Reading nanobody mutations against a putative endonuclease

This site on a putative endonuclease from Bacteroidota mixes greasy side chains with charged and polar ones. A binder must cover the former without stripping water from the latter and leaving them unpartnered.

Target sequence: MKHFVYILYSELHDKYYKGYSTAPYKRLEQHNTGESRYTRTFLPWIIVYLELLPDKTSALKREKSLKKYAKNQIKALMLSPKKNLN

Starting nanobody (VHH) sequence: QLQLVESGGGLVQAGGSLRLSCTASGSTKLMGWFRQGPGKEREFVAVIDVRGGITYYVDSVKGRFTISRDNAKNTLYLQMNSLKSEDTAVYYCAAIRIEGGELKVYWGKGTRVTVSS

Predicted starting complex, target first:
Amino acid sequence: MKHFVYILYSELHDKYYKGYSTAPYKRLEQHNTGESRYTRTFLPWIIVYLELLPDKTSALKREKSLKKYAKNQIKALMLSPKKNLN
Amino acid sequence: QLQLVESGGGLVQAGGSLRLSCTASGSTKLMGWFRQGPGKEREFVAVIDVRGGITYYVDSVKGRFTISRDNAKNTLYLQMNSLKSEDTAVYYCAAIRIEGGELKVYWGKGTRVTVSS
């Protein structure tokens, strides 16, 4: 089972959302169909950062750390060659 | 396809200054600089958003390097002051566009900076 942390960006609202998932693209679809109370307020979303972690514990630690990042740090992550986006 | 062309690299003595430029063939939401030193992985240097108000620097260049952009010219700049031998690298311009609801990252071919003692 793969463990991902991800960051979503809402260009229309200039908002970021950080999450954990084993199926991040399926989770993105759920967000964009309004299944989550907070994220449905800022539709639409795209994935701008995706990172594979070796286990759930490390992924949840990474998610907690990413939630503390300011917008400028997130922008640096979006350019990083180590992210798992194509 | 967005094209990015870097320029301004060269040979400079330690303590000196250089200004790098990167011209994009179209508008971008986010631009930044990365560098790759001999035998090393490409590392983050600096980023600037489209409005120019949000910047971020790796700690090793803070206070020495300044990132800026001129949106009218689709051009990104990196002013590098107080250069050290450790700054020797190929410097790459990077940019992000959102195309068809997806984030696309583009890279230039790089410009070489050599800092001599």

All structures and binding effects here are computed, and only experiments could confirm them. Numbering runs sequentially along each chain and follows no antibody scheme. Each mutant is compared with the parent sequence, meaning the best design so far.

Would the binder bind better or worse with methionine in place of Ile98 and alanine in place of Gly101?

Prediction: Far worse. In the parent sequence, Ile98 rests against the target's Tyr9, Glu11 and Ile46, while Gly101 grazes that same isoleucine. The mutant cannot be placed reliably on the target, so contacts cannot show which mutation is responsible.

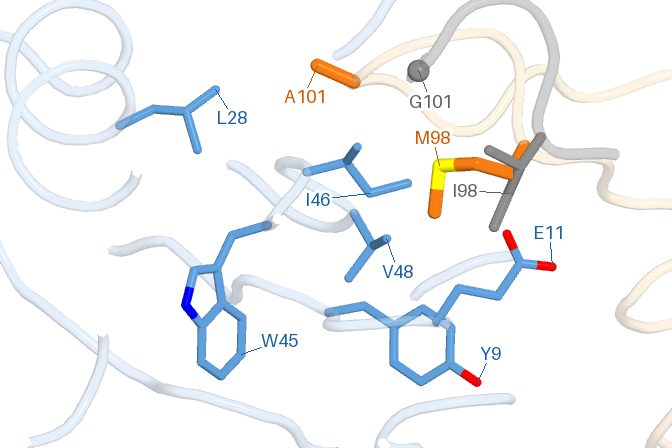
Methionine in place of Ile98 and alanine in place of Gly101, overlaid on the parent pose, with old side chains gray, new ones orange and target residues, including Tyr9, Glu11 and Ile46, blue. Each close-up shows one of several predicted models, with close polar atoms joined by dashes; the text counts only contacts that most of the models share.

How does serine in place of the binder's Ile54 affect the bound state?

Prediction: It is stabilised. Isoleucine lies against the target's Asn72 and Lys75, whereas serine hydrogen-bonds to both, and binder Asp49 gains a salt bridge to that lysine. A smaller, less greasy residue probably suits this polar spot. The mutant becomes the parent sequence.

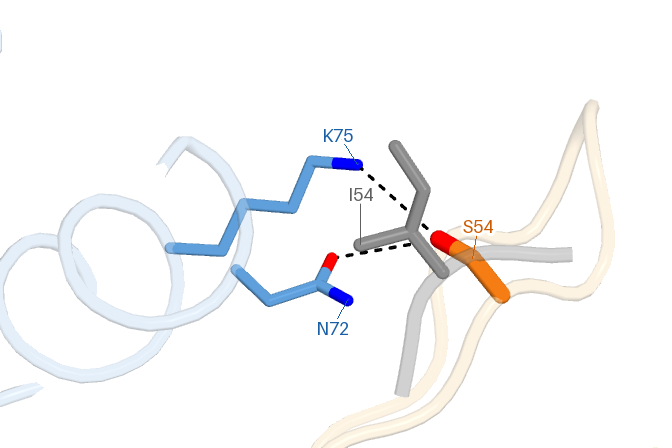
Serine in place of Ile54, with target Asn72 and Lys75.

Is a binder with histidine in place of Ile98 a weaker or stronger partner for the target?

Prediction: Much weaker, it appears. No dependable bound arrangement emerges. Since this mutation stands alone, it suggests that isoleucine's fit against target Tyr9, Glu11 and Ile46 matters, and that a polar ring replaces it poorly.

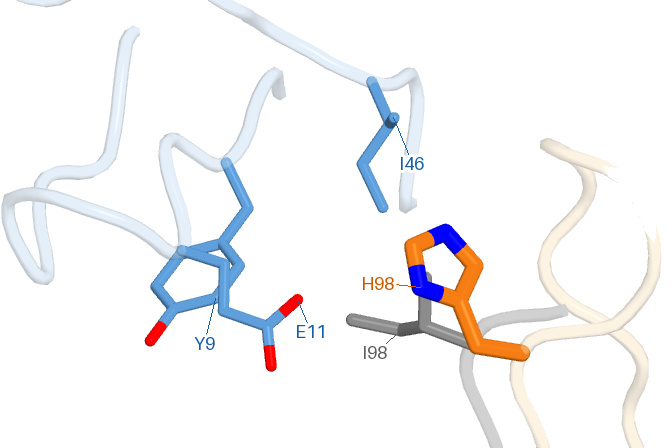
Histidine in place of Ile98, with target Tyr9, Glu11 and Ile46.

What is the verdict on leucine in place of the binder's Ile96: tighter, looser or the same binding?

Prediction: Tighter. Both isomers press against target Met78 and Leu79, so the contacts do not explain the gain. Moving the branch one carbon outward may ease the fit. Leucine is carried forward.

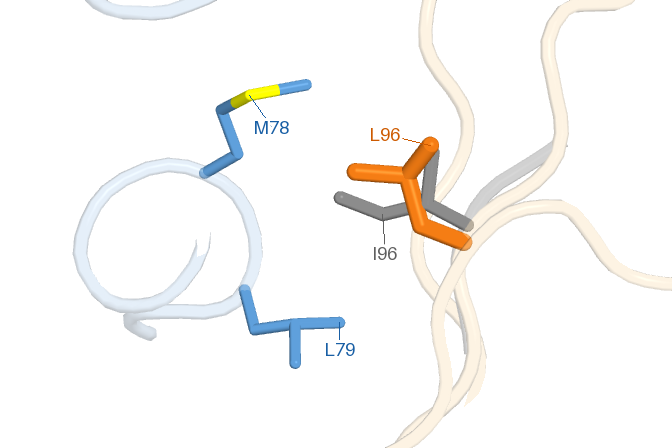
Leucine in place of Ile96, with target Met78 and Leu79.

Does a binder with threonine in place of Gly52 and lysine in place of Leu103 show enhanced affinity over the parent sequence?

Prediction: Yes, enhanced. Leucine leans on target Val48 and Met78. Lysine still packs against Val48 and also hydrogen-bonds to the backbone of both, as its long carbon chain and amine tip allow. Threonine only brushes target Lys75, where glycine has no steady contact, and binder Glu41 loses its salt bridge to target Lys82. The new hydrogen bonds may explain the gain, but neither mutation is tested alone. Both join the parent sequence.

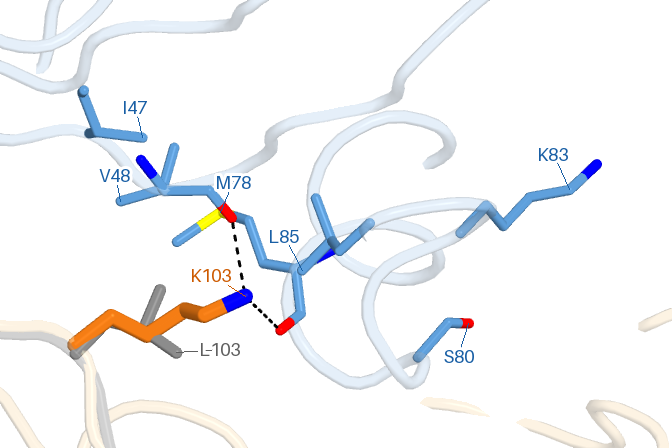
Lysine in place of Leu103, with target residues including Val48 and Met78.

Would the binder fare better or worse with isoleucine in place of Ala94 and glycine in place of Lys103?

Prediction: Much worse. Isoleucine makes fuller contact with target Leu79 than alanine does, but glycine gives up the hydrogen bonds to the target backbone. Binder Lys29 also loses its salt bridge to target Glu11. These losses plausibly outweigh the added packing.

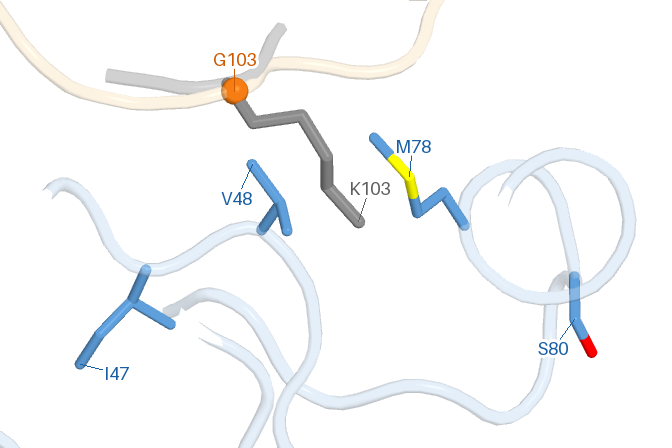
Glycine in place of Lys103, with target Ile47, Val48, Met78 and Ser80.

What happens to the bound state when the binder has phenylalanine in place of both Leu30 and Ile98?

Prediction: It is destabilised. Binder Phe30 keeps leucine's contacts with target Lys75 and Met78 but loses Leu79. Binder Phe98 adds target Val48 and Met78 to isoleucine's partners. Touching more residues need not mean fitting better, though either ring could be at fault.

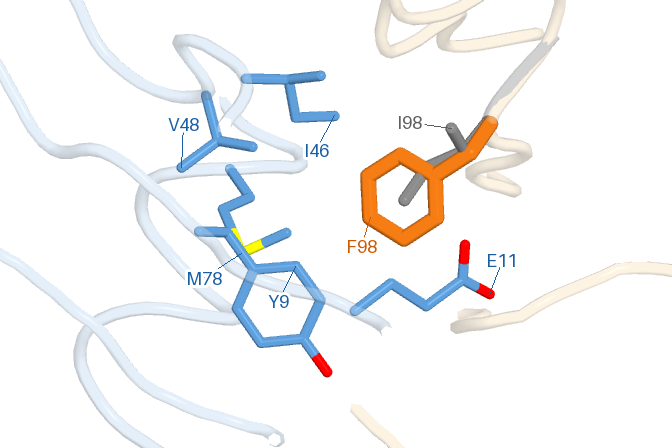
Phenylalanine in place of Ile98, with target Tyr9, Glu11, Ile46, Val48 and Met78.

Is the binder a weaker or stronger partner with histidine in place of Arg51 and aspartate in place of Leu96?

Prediction: Weaker, it appears. Arginine forms a salt bridge with target Asp14, while histidine finds no lasting partner. Leucine's contact with target Met78 gives way to an aspartate against target Leu79. Both the lost ion pair and the charge on a greasy surface could contribute.

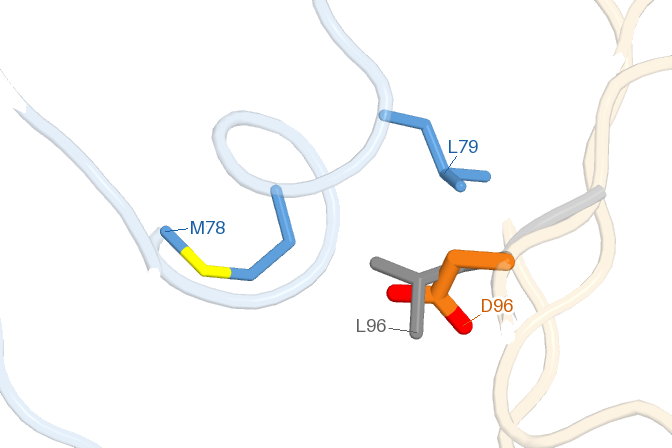
Aspartate in place of Leu96, with target Met78 and Leu79.

Is binding tighter, looser or the same when the binder carries tyrosine in place of Leu30 and glycine in place of Ser54?

Prediction: About the same. Tyrosine stays against target Lys75 and Met78, trading contact with Leu79 for a hydrogen bond to target Tyr16. Glycine forfeits serine's hydrogen bonds, and binder Lys29 swaps its salt bridge to target Glu11 for a hydrogen bond to Tyr9. Gains and losses may cancel, and the parent sequence stays.

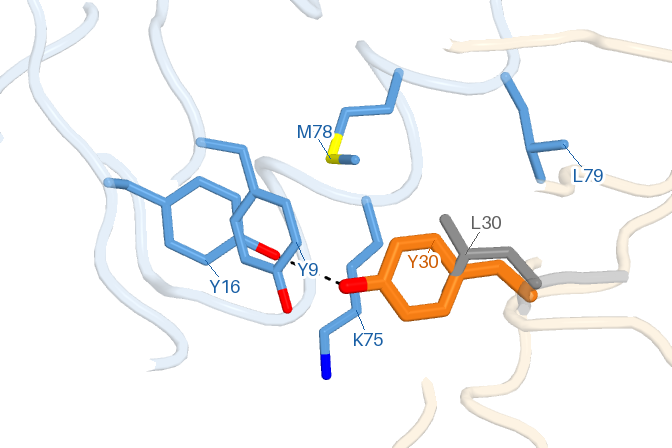
Tyrosine in place of Leu30, with target Tyr9, Tyr16, Lys75, Met78 and Leu79.

Does glutamine in place of the binder's Leu96 enhance affinity?

Prediction: No, it is greatly diminished. Leucine sits against target Met78, whereas glutamine only skims Met78 and Leu79. Its amide probably pays for leaving water without finding a partner on this nonpolar patch.

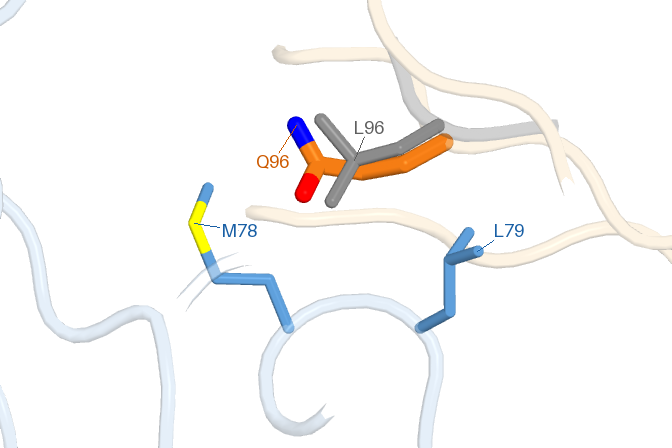
Glutamine in place of Leu96, with target Met78 and Leu79.

Would the binder bind better or worse with alanine in place of Ser54?

Prediction: Neither, it should be similar. The hydrogen bonds to target Asn72 and Lys75 fade to light touches, and binder Thr55 loses its backbone hydrogen bond to that asparagine. Serine's earlier advantage may therefore owe more to removing isoleucine's bulk than to hydrogen bonding. Serine is retained.

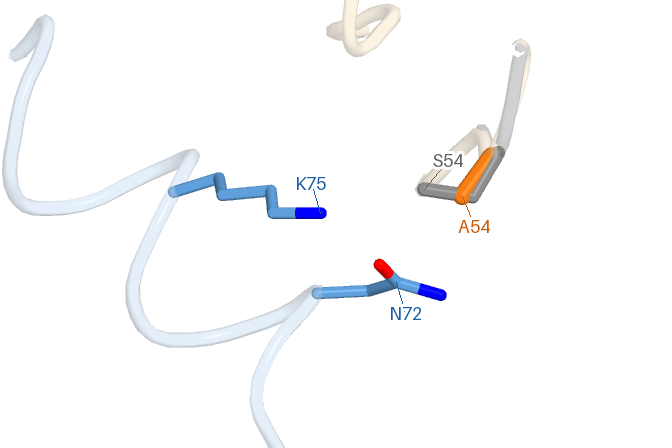
Alanine in place of Ser54, with target Asn72 and Lys75.

How is the bound state affected when the binder has tyrosine in place of Lys29 and phenylalanine in place of Lys103?

Prediction: It is strongly destabilised. Tyrosine loses the salt bridge to target Glu11 and scarcely reaches Tyr9. Phenylalanine meets target Val48, Met78 and Leu85, but its ring cannot reproduce lysine's hydrogen bonds to the backbone. Either polar loss could be costly.

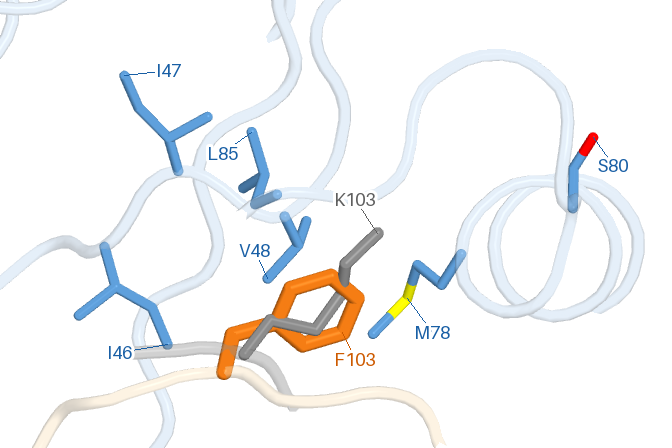
Phenylalanine in place of Lys103, with target residues including Val48, Met78 and Leu85.

In the current parent sequence, does histidine in place of Ile98 make a weaker or stronger partner?

Prediction: Far weaker, it seems. This time a bound arrangement is modelled, in which histidine keeps target Tyr9 and Ile46 but loses Glu11. The repeated setback suggests that this surface prefers a branched aliphatic side chain to a flat, polar one.

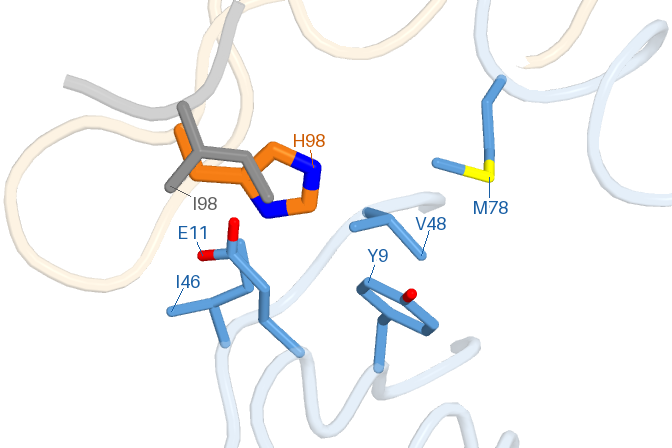
Histidine in place of Ile98, with target Tyr9, Glu11, Ile46, Val48 and Met78.

What is the verdict on isoleucine in place of the binder's Val105: tighter, looser or the same?

Prediction: Much the same. Both residues rest on target Leu79, and the extra carbon seems to add little. Elsewhere, binder Tyr56 gains a hydrogen bond to target Gln73 as binder Ser54 loses one to target Asn72. Valine stays.

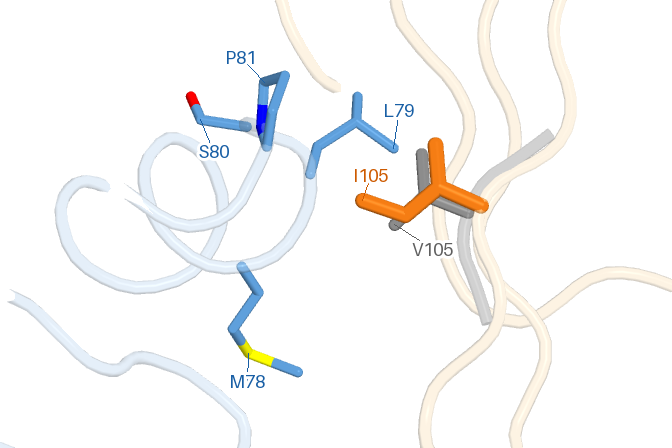
Isoleucine in place of Val105, with target Met78, Leu79, Ser80 and Pro81.

Does tryptophan in place of the binder's Lys103 enhance affinity over the parent sequence?

Prediction: No, it is sharply diminished. Tryptophan lies against target Ile47, Val48 and Lys82 and keeps the hydrogen bond to the Met78 backbone, but loses the one to Val48. Binder Ile98 also loses contact with target Glu11. A rigid ring seems less able than flexible lysine to satisfy both backbone groups.

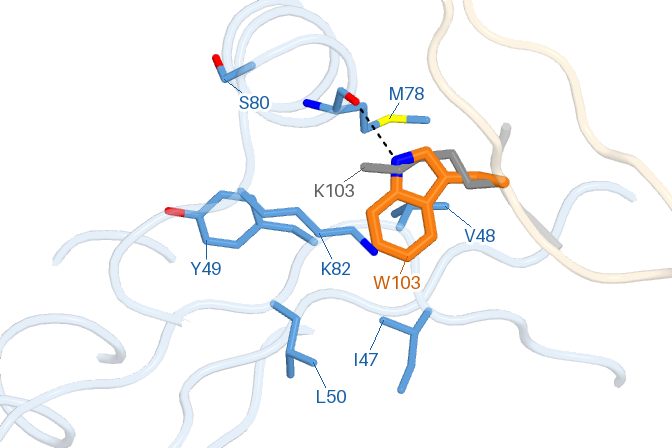
Tryptophan in place of Lys103, with target residues including Ile47, Val48, Met78 and Lys82.

Would the binder bind better or worse with asparagine in place of Asp49 and phenylalanine in place of Ile98?

Prediction: Far worse, apparently. Neutral asparagine still touches target Lys75 but cannot form aspartate's salt bridge. Phenylalanine adds target Met78 to isoleucine's contacts, while binder Lys29 loses its packing against target Glu11. The lost charge and the larger ring are both plausible causes.

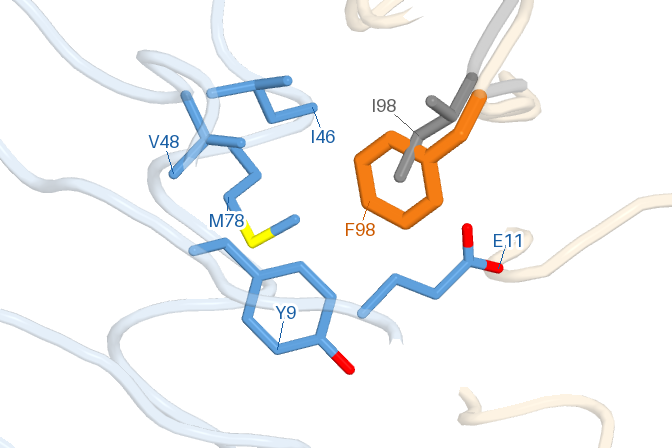
Phenylalanine in place of Ile98, with target Tyr9, Glu11, Ile46, Val48 and Met78.

The best design overall has threonine in place of Gly52, serine in place of Ile54, leucine in place of Ile96 and lysine in place of Leu103. It is predicted to bind far better than the start, with moderate confidence in the modelled interface.

Final sequence: QLQLVESGGGLVQAGGSLRLSCTASGSTKLMGWFRQGPGKEREFVAVIDVRTGSTYYVDSVKGRFTISRDNAKNTLYLQMNSLKSEDTAVYYCAALRIEGGEKKVYWGKGTRVTVSS

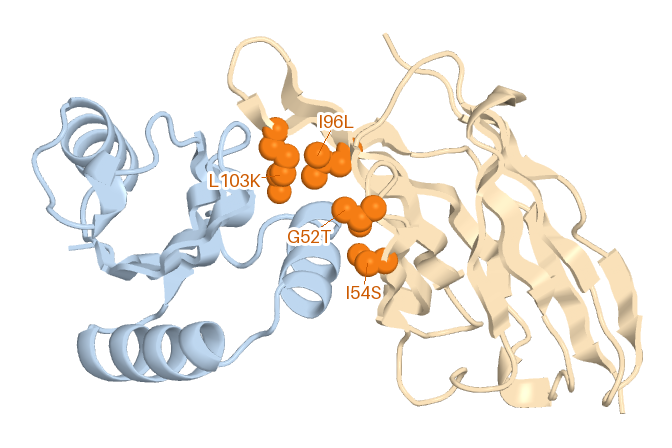
The final complex, with the target pale blue, the binder pale orange and side chains that differ from the start as orange spheres.

The predictions favor a binder that covers the target's Ala76, Met78 and Leu79 with nonpolar side chains, here Leu30, Phe34, Phe44, Val47, Leu96 and Val105. Of the residues tried, leucine does best at binder position 96, and isoleucine at 98, against target Tyr9 and Ile46. They also favor lysine at binder position 103, reaching the backbone of target Val48 and Met78, and a small residue at binder position 54. Binder Lys29, Asp49 and Arg51 pair with target Glu11, Lys75 and Asp14 respectively, although no mutant isolates their worth.

The predictions disfavor polar side chains at binder position 96, histidine at 98, isoleucine at 54 and tryptophan at 103. Methionine or phenylalanine at 98 and glycine or phenylalanine at 103 also look risky, though each appears only alongside another mutation.